# Substitutions in an antibody Fv against a YgdI/YgdR family lipoprotein

The target is a YgdI/YgdR family lipoprotein from Zooshikellaceae: MKQLFLVFSVAALLAGCSSPQVIKMKDGSTINTPDEVYFNEDTGFWEYEDTTGRLRTVNKDEIVTIDDL

The starting Fv, with heavy (HC) and light (LC) chains each numbered sequentially: VH: QVQLVESGGGVVRPGRSLRLSCAASGFTFSRKGMNWVRQAPGKGLEWVAYISSEGSHIYYRDSVKGRFTISRDDSKNTLYLQMNSLRTEDTAVYYCARMQKIPPPGSTIPPEDPVWGLGTTVTVSS VL: DIVMTQSPLSLSVTPGEPASISCRSSQSLVDSAGENRLDWYLQKPGHSPQLLIYLASNRASGVPDRFSGSGSGTEYTLKISRVEAEDVGVYYCMQLANWPHTFGQGTKLEIK

Here is the predicted structure of the unmutated complex.
Amino acid sequence: MKQLFLVFSVAALLAGCSSPQVIKMKDGSTINTPDEVYFNEDTGFWEYEDTTGRLRTVNKDEIVTIDDL
Amino acid sequence: QVQLVESGGGVVRPGRSLRLSCAASGFTFSRKGMNWVRQAPGKGLEWVAYISSEGSHIYYRDSVKGRFTISRDDSKNTLYLQMNSLRTEDTAVYYCARMQKIPPPGSTIPPEDPVWGLGTTVTVSS
Amino acid sequence: DIVMTQSPLSLSVTPGEPASISCRSSQSLVDSAGENRLDWYLQKPGHSPQLLIYLASNRASGVPDRFSGSGSGTEYTLKISRVEAEDVGVYYCMQLANWPHTFGQGTKLEIK
């Protein structure tokens, strides 16, 4: 009961929040994303929105980490 | 199939308000930033507003700042434009649009085309 | 705001002949990754706009190869190698390098 209640509370909070992230690339570069990065299982690519509102993709094989800010 | 359908346009007097809606289907709306673009009769295209996928980033053209509010309701897959203090120069067809998704360079995966609605007409006349 | 200036504003072209439309920006459209953030749209009569060219030179899905885009920095060109009747409409360049995003004035293409 207590653990189930905490799970519901955490899920509700995350659903309502912005999730800025950083993509660290194998070449050492980083990409800052204003909102959450998503994996598209149909294409095998990660998808993000850049700072000018254009939708972009990144090959999963070029990514080291995706971290919250 | 991917689709955007605008509604809420009409004929109003200057100083009044309208709320436009854009119903999205066929894609994961909560993961996409969205735009409003307008076109006055016989004129060119004019970008109006943008809201990011999580609503954390919002931009307006200067001429509508303080009068228009873009918002989204991801539970309803719907984009909104609240238009207050309407002026005759706001008369236009209003389109909602999802921008193109660009594949990585050299990829064989085709780009996802942008999606535009058919537009809803707003007429502001005295 | 970045001002986009198209030239010419109107074209009348004999079918089968080439057409060229230029777009000049008041600031460079090159982003930090070296990409030219300039798109071309065609709006056919009675229709919503449709993308022709993205990032200055890449054709969108289903766009015939008679359409090509070129340019960098502040000067961009859309070329149609052989104009067909279905190419009639208004062509817009759009910059997505900075907020607010802005369009050129449009170039109306007609058949002579």

All structures and binding outcomes described here are computed rather than measured.

## Design 1: HC I102V and LC W99R

These substitutions are predicted to compromise affinity severely. In the parent sequence, HC I102 rests against target R54 and pairs its backbone with target L55 and T57, while LC W99 engages target T51–G53. The variant cannot be placed reliably, and neither change can be singled out.

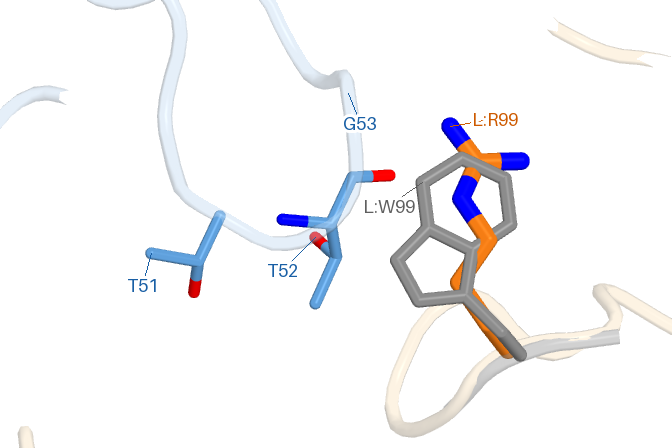
LC W99R overlaid on the earlier pose near target T51, T52 and G53, with the old side chain gray, the new orange and the target blue. Dashes in these pictures mark polar contacts in a single prediction; a bond that most other predictions lack is treated as absent in the text.

## Design 2: HC Y50S and HC E54Q

This design is expected to bind about as strongly as the parent sequence, which is retained. HC S50 forfeits the tyrosine's hydrogen bond to target E49. HC Q54 also loses hydrogen bonds but removes a negative charge beside target D35 and E36, which may compensate.

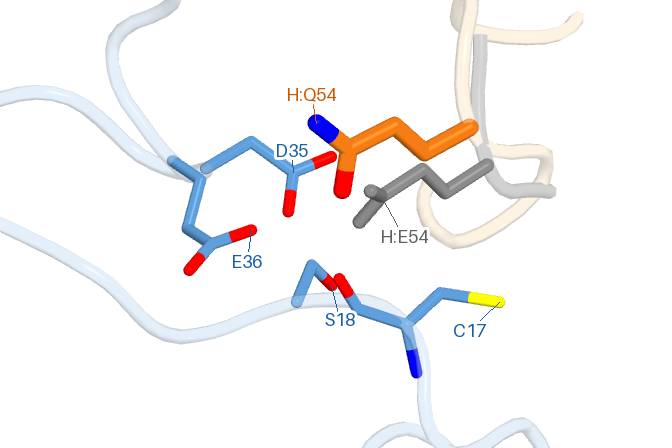
HC E54Q near target S18, D35 and E36, with the old binder overlaid on the new pose.

## Design 3: HC H57R

With HC H57R, predicted binding improves, and this becomes the parent sequence. The histidine touches only target P34. Arginine keeps that contact, forms a salt bridge with target D35 and hydrogen-bonds to the backbone of target E49 and D50. Its length and positive charge appear to suit this acidic patch.

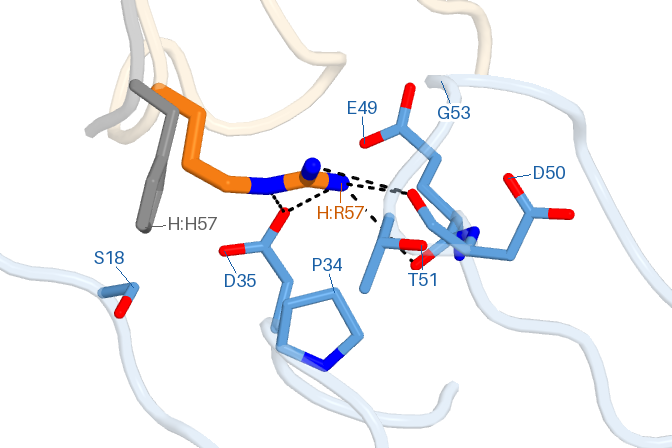
HC H57R near target P34, D35, E49 and D50, with the old binder overlaid on the new pose.

## Design 4: HC R31V and HC E54A

The computed outcome of this pair is a large loss. HC R31 lies against target Y38, whereas valine only grazes target L55. HC A54 loses a hydrogen bond to the target E36 backbone, and HC R57 loses its salt bridge. Removing a repulsive charge evidently does not guarantee a gain.

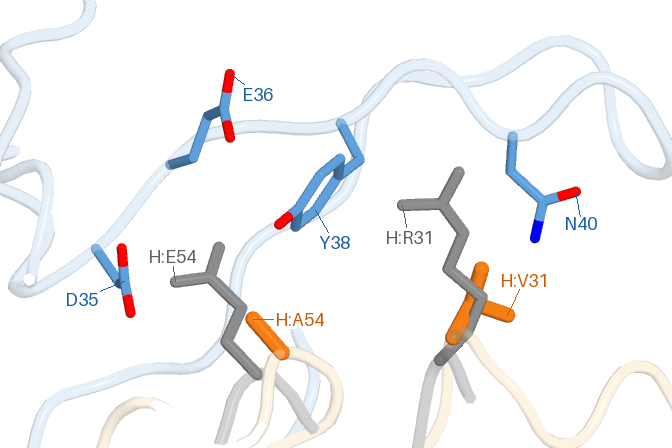
HC E54A and HC R31V near target D35, E36, Y38 and N40.

## Design 5: HC S52R

The HC S52R variant loses much of its predicted affinity. Serine makes only slight contact with target D35 and E49, and arginine yields no dependable model of the complex. Despite the acidic surroundings, there is probably too little room for a long side chain.

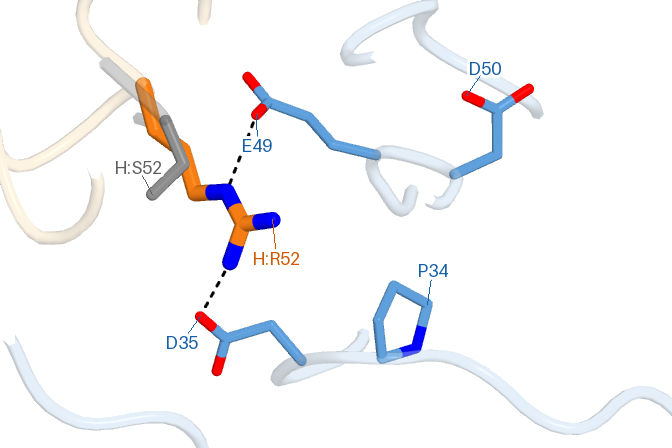
HC S52R near target P34, D35, E49 and D50.

## Design 6: HC G33K and HC M99E

These substitutions sharply compromise modelled affinity. In the parent sequence, the HC G33 backbone hydrogen-bonds to target E49, and HC M99 contacts target G53 and R54. No reliable binding mode emerges for the variant. Lysine may crowd the glycine site, but neither change is tested alone.

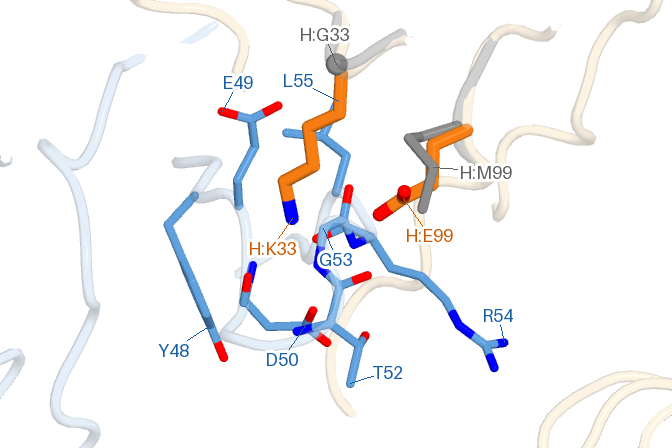
HC G33K and HC M99E overlaid on the earlier pose near target E49, G53 and R54.

## Design 7: HC P104A and LC R37N

This design is predicted to bind more strongly than the parent sequence and replaces it. HC P104 contacts target F45 and T57, whereas alanine meets target Y48 and pairs its backbone with T57, plausibly using the amide hydrogen that proline lacks. LC N37 gives up a salt bridge to target D50 but removes a like charge near target R56. Either change could contribute.

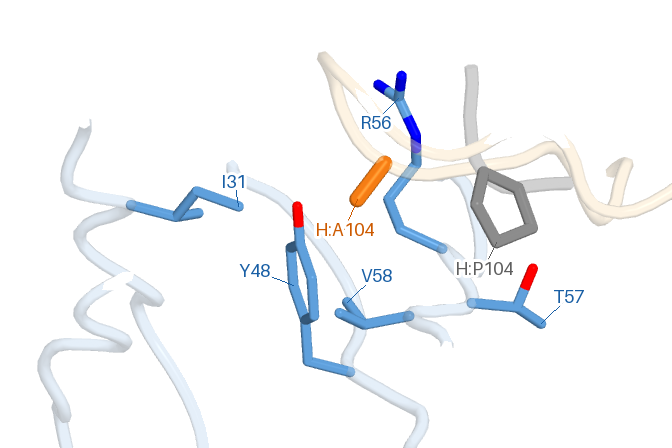
HC P104A near target Y48, R56 and T57, with the old binder overlaid on the new pose.

## Design 8: HC R31I

With HC R31I, binding is expected to weaken. Isoleucine preserves the arginine's packing against target Y38, adds a backbone hydrogen bond to it and reaches target N40. These contacts do not explain the loss.

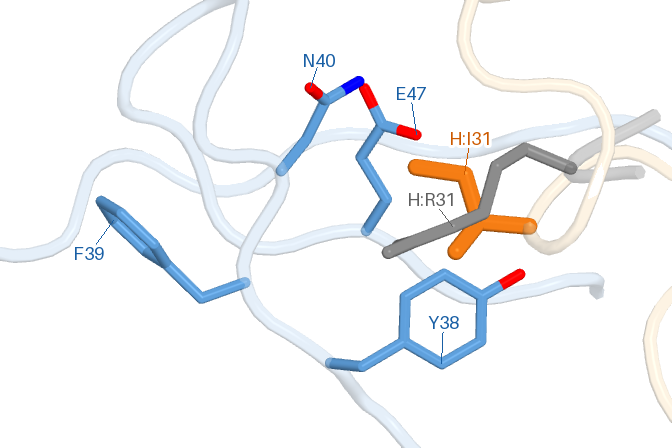
HC R31I near target Y38, N40 and E47.

## Design 9: LC Y54Q and LC L55Q

The predicted result of these substitutions is a loss of affinity. LC L55 sits against target R54, which LC Y54 also brushes. The glutamines make marginal contact at most, and HC Q100 loses its hydrogen bond to the same arginine. Nonpolar support for that side chain may therefore matter.

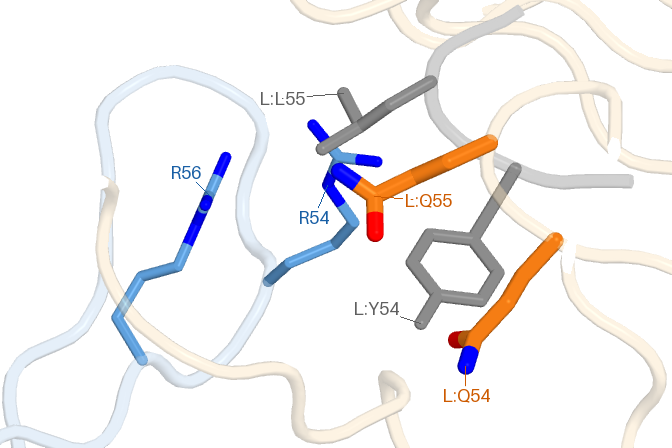
LC L55Q and LC Y54Q near target R54 and R56.

## Design 10: HC P103T and HC I109T

This variant roughly keeps its predicted affinity and is not carried forward. HC T103 loses a backbone hydrogen bond to target R56, and HC T109 sheds most of the isoleucine's packing against target F45 and T57–N59. An added hydrogen bond from the HC A104 backbone to target T57 may offset this.

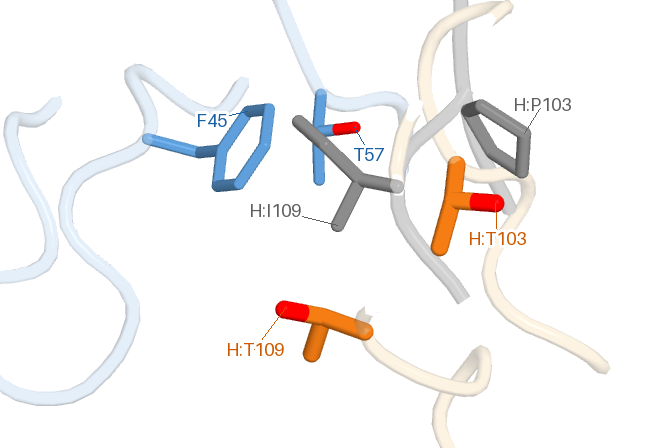
HC I109T and HC P103T near target F45 and T57, with the old binder overlaid on the new pose.

## Design 11: HC K32F and HC E54K

These substitutions boost computed affinity, and both enter the parent sequence. Like the lysine before it, HC F32 contacts target L55, but offers a more hydrophobic surface. HC K54 touches the target only lightly, so any benefit from it probably reflects relief of repulsion from target D35 and E36. Their individual contributions are unresolved.

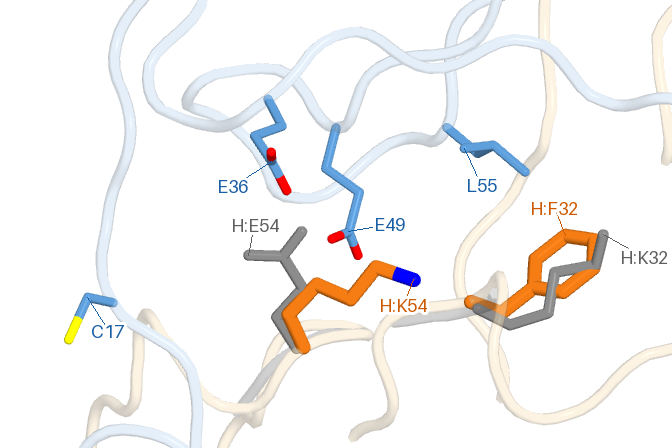
HC E54K and HC K32F near target C17, E36, E49 and L55.

## Design 12: HC M99E and HC I109G

This design is modelled as binding more strongly and becomes the parent sequence. HC E99 keeps contact with target G53 but not R54. HC G109 abandons most of the isoleucine's packing, while HC S107 and T108 gain hydrogen bonds to target N59, and HC T108 also to target T57. Glycine may let the loop settle differently. The tolerance of HC M99E here suggests that HC G33K drives the loss in design 6, although the backgrounds differ.

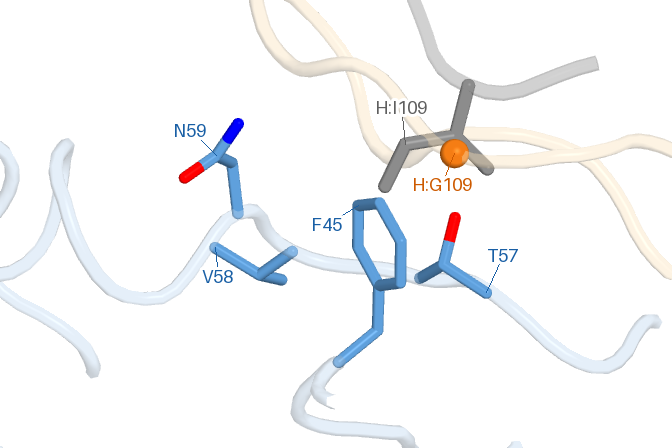
HC I109G near target F45, T57, V58 and N59.

## Design 13: HC S53Y and HC G109Y

With these two tyrosines, predicted binding is compromised. HC Y53 trades the serine's hydrogen bonds to target E49 for contacts with target E36 and Y38. HC Y109 adds packing against target T43, F45 and T57, while HC R57 loses its salt bridge. The added packing apparently fails to compensate.

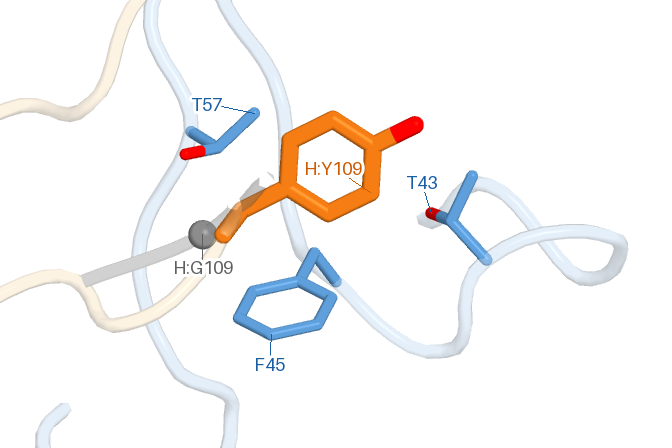
HC G109Y near target T43, F45 and T57.

## Design 14: HC S53R and HC A104S

The computed outcome of this pair is essentially no change, and the parent sequence stands. HC R53 loses the serine's side-chain hydrogen bond to target E49 but, unlike tyrosine, keeps the backbone one. HC S104 retains the alanine's contacts and hydrogen-bonds to target Y48. New salt bridges from HC K54 to target D35 and E36 may balance the one HC R57 loses.

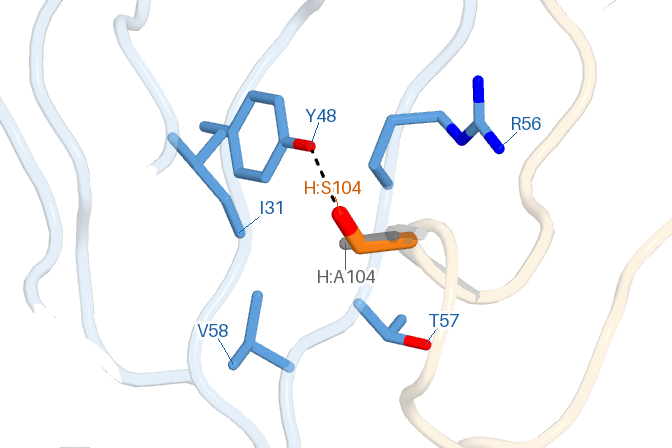
HC A104S near target I31, Y48 and T57.

## Design 15: HC P103W and HC G109F

This variant loses predicted affinity. HC W103 exchanges a backbone hydrogen bond to target R56 for packing against target F45, T57 and V58, while HC F109 finds no stable partner. HC K101 loses contact with target T57 and HC R57 its salt bridge, suggesting that the added bulk disturbs the fit.

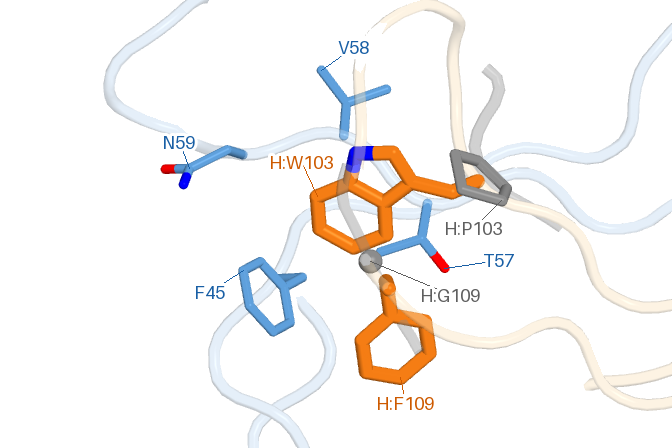
HC P103W and HC G109F near target F45, T57, V58 and N59.

## Design 16: HC T108N and LC W99Y

These substitutions are predicted to spare affinity and are not adopted. HC N108 reproduces the threonine's hydrogen bonds to target T57 and N59. LC Y99 bonds to the backbone of target T52 instead of T51. The HC R57 salt bridge again disappears, so its loss alone is unlikely to explain the weaker designs.

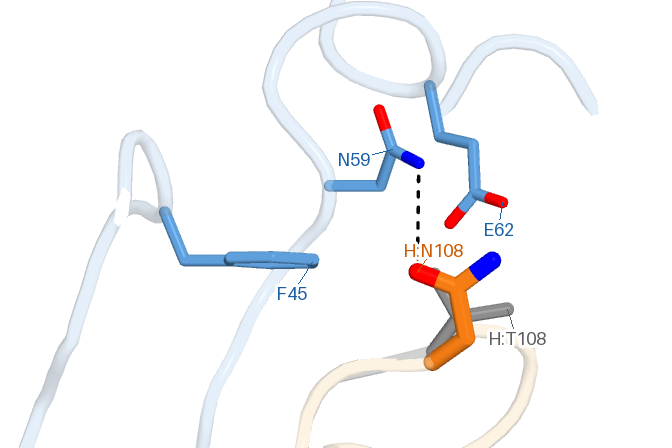
HC T108N near target F45, N59 and E62.

## Design 17: HC F32L and HC S107Y

This design is expected to bind more weakly than the parent sequence. HC L32 still contacts target L55. HC Y107 replaces the serine's hydrogen bonds to target N59 and E62 with packing against target M25 and E62, and HC T108 loses its bond to target T57. The disrupted polar network is a plausible cause, though the leucine may contribute.

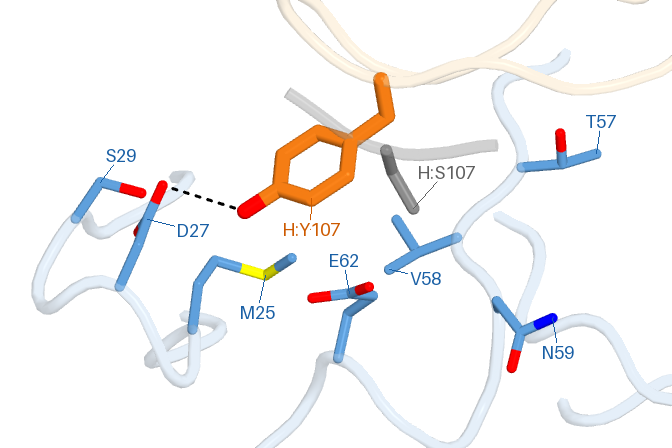
HC S107Y near target M25, T57, N59 and E62.

## Final sequence and target preferences

Design 12 is the best overall, with predicted binding far stronger than that of the starting Fv. It carries HC K32F, E54K, H57R, M99E, P104A and I109G, together with LC R37N.

Its sequence is: VH: QVQLVESGGGVVRPGRSLRLSCAASGFTFSRFGMNWVRQAPGKGLEWVAYISSKGSRIYYRDSVKGRFTISRDDSKNTLYLQMNSLRTEDTAVYYCAREQKIPAPGSTGPPEDPVWGLGTTVTVSS VL: DIVMTQSPLSLSVTPGEPASISCRSSQSLVDSAGENNLDWYLQKPGHSPQLLIYLASNRASGVPDRFSGSGSGTEYTLKISRVEAEDVGVYYCMQLANWPHTFGQGTKLEIK

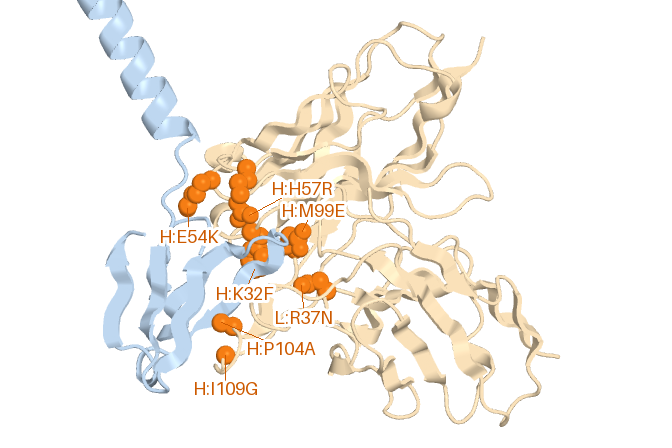
The final complex, with the target pale blue, the binder pale orange and side chains that differ from the start as orange spheres.

The predictions favor a CDR-H3 that pairs its backbone with the target strand at L55 and T57, through HC Q100, I102 and A104, while HC K101 forms a salt bridge with target E47. Alanine or serine suits HC 104, serine HC 107, and threonine or asparagine HC 108. The best design has glycine at HC 109.

Near the acidic target residues D35, E36 and E49, the models favor arginine at HC 57, the only gain isolated to one substitution. Lysine is accommodated at HC 54, while HC 33 and 52 appear best kept small. Arginine is preferred at HC 31, and phenylalanine at HC 32 fits against target L55.

LC E35 and D39 supply negative charges for target R56 and R54, respectively, LC L55 supplies nonpolar packing, and an aromatic residue at LC 99 meets the target T51–T52 loop.

The predictions disfavor arginine at HC 52 and branched aliphatic residues at HC 31. On the weaker evidence of paired substitutions, they also disfavor lysine at HC 33, aromatics at HC 53, 103, 107 and 109, glutamines at LC 54 and 55, and HC I102V combined with LC W99R.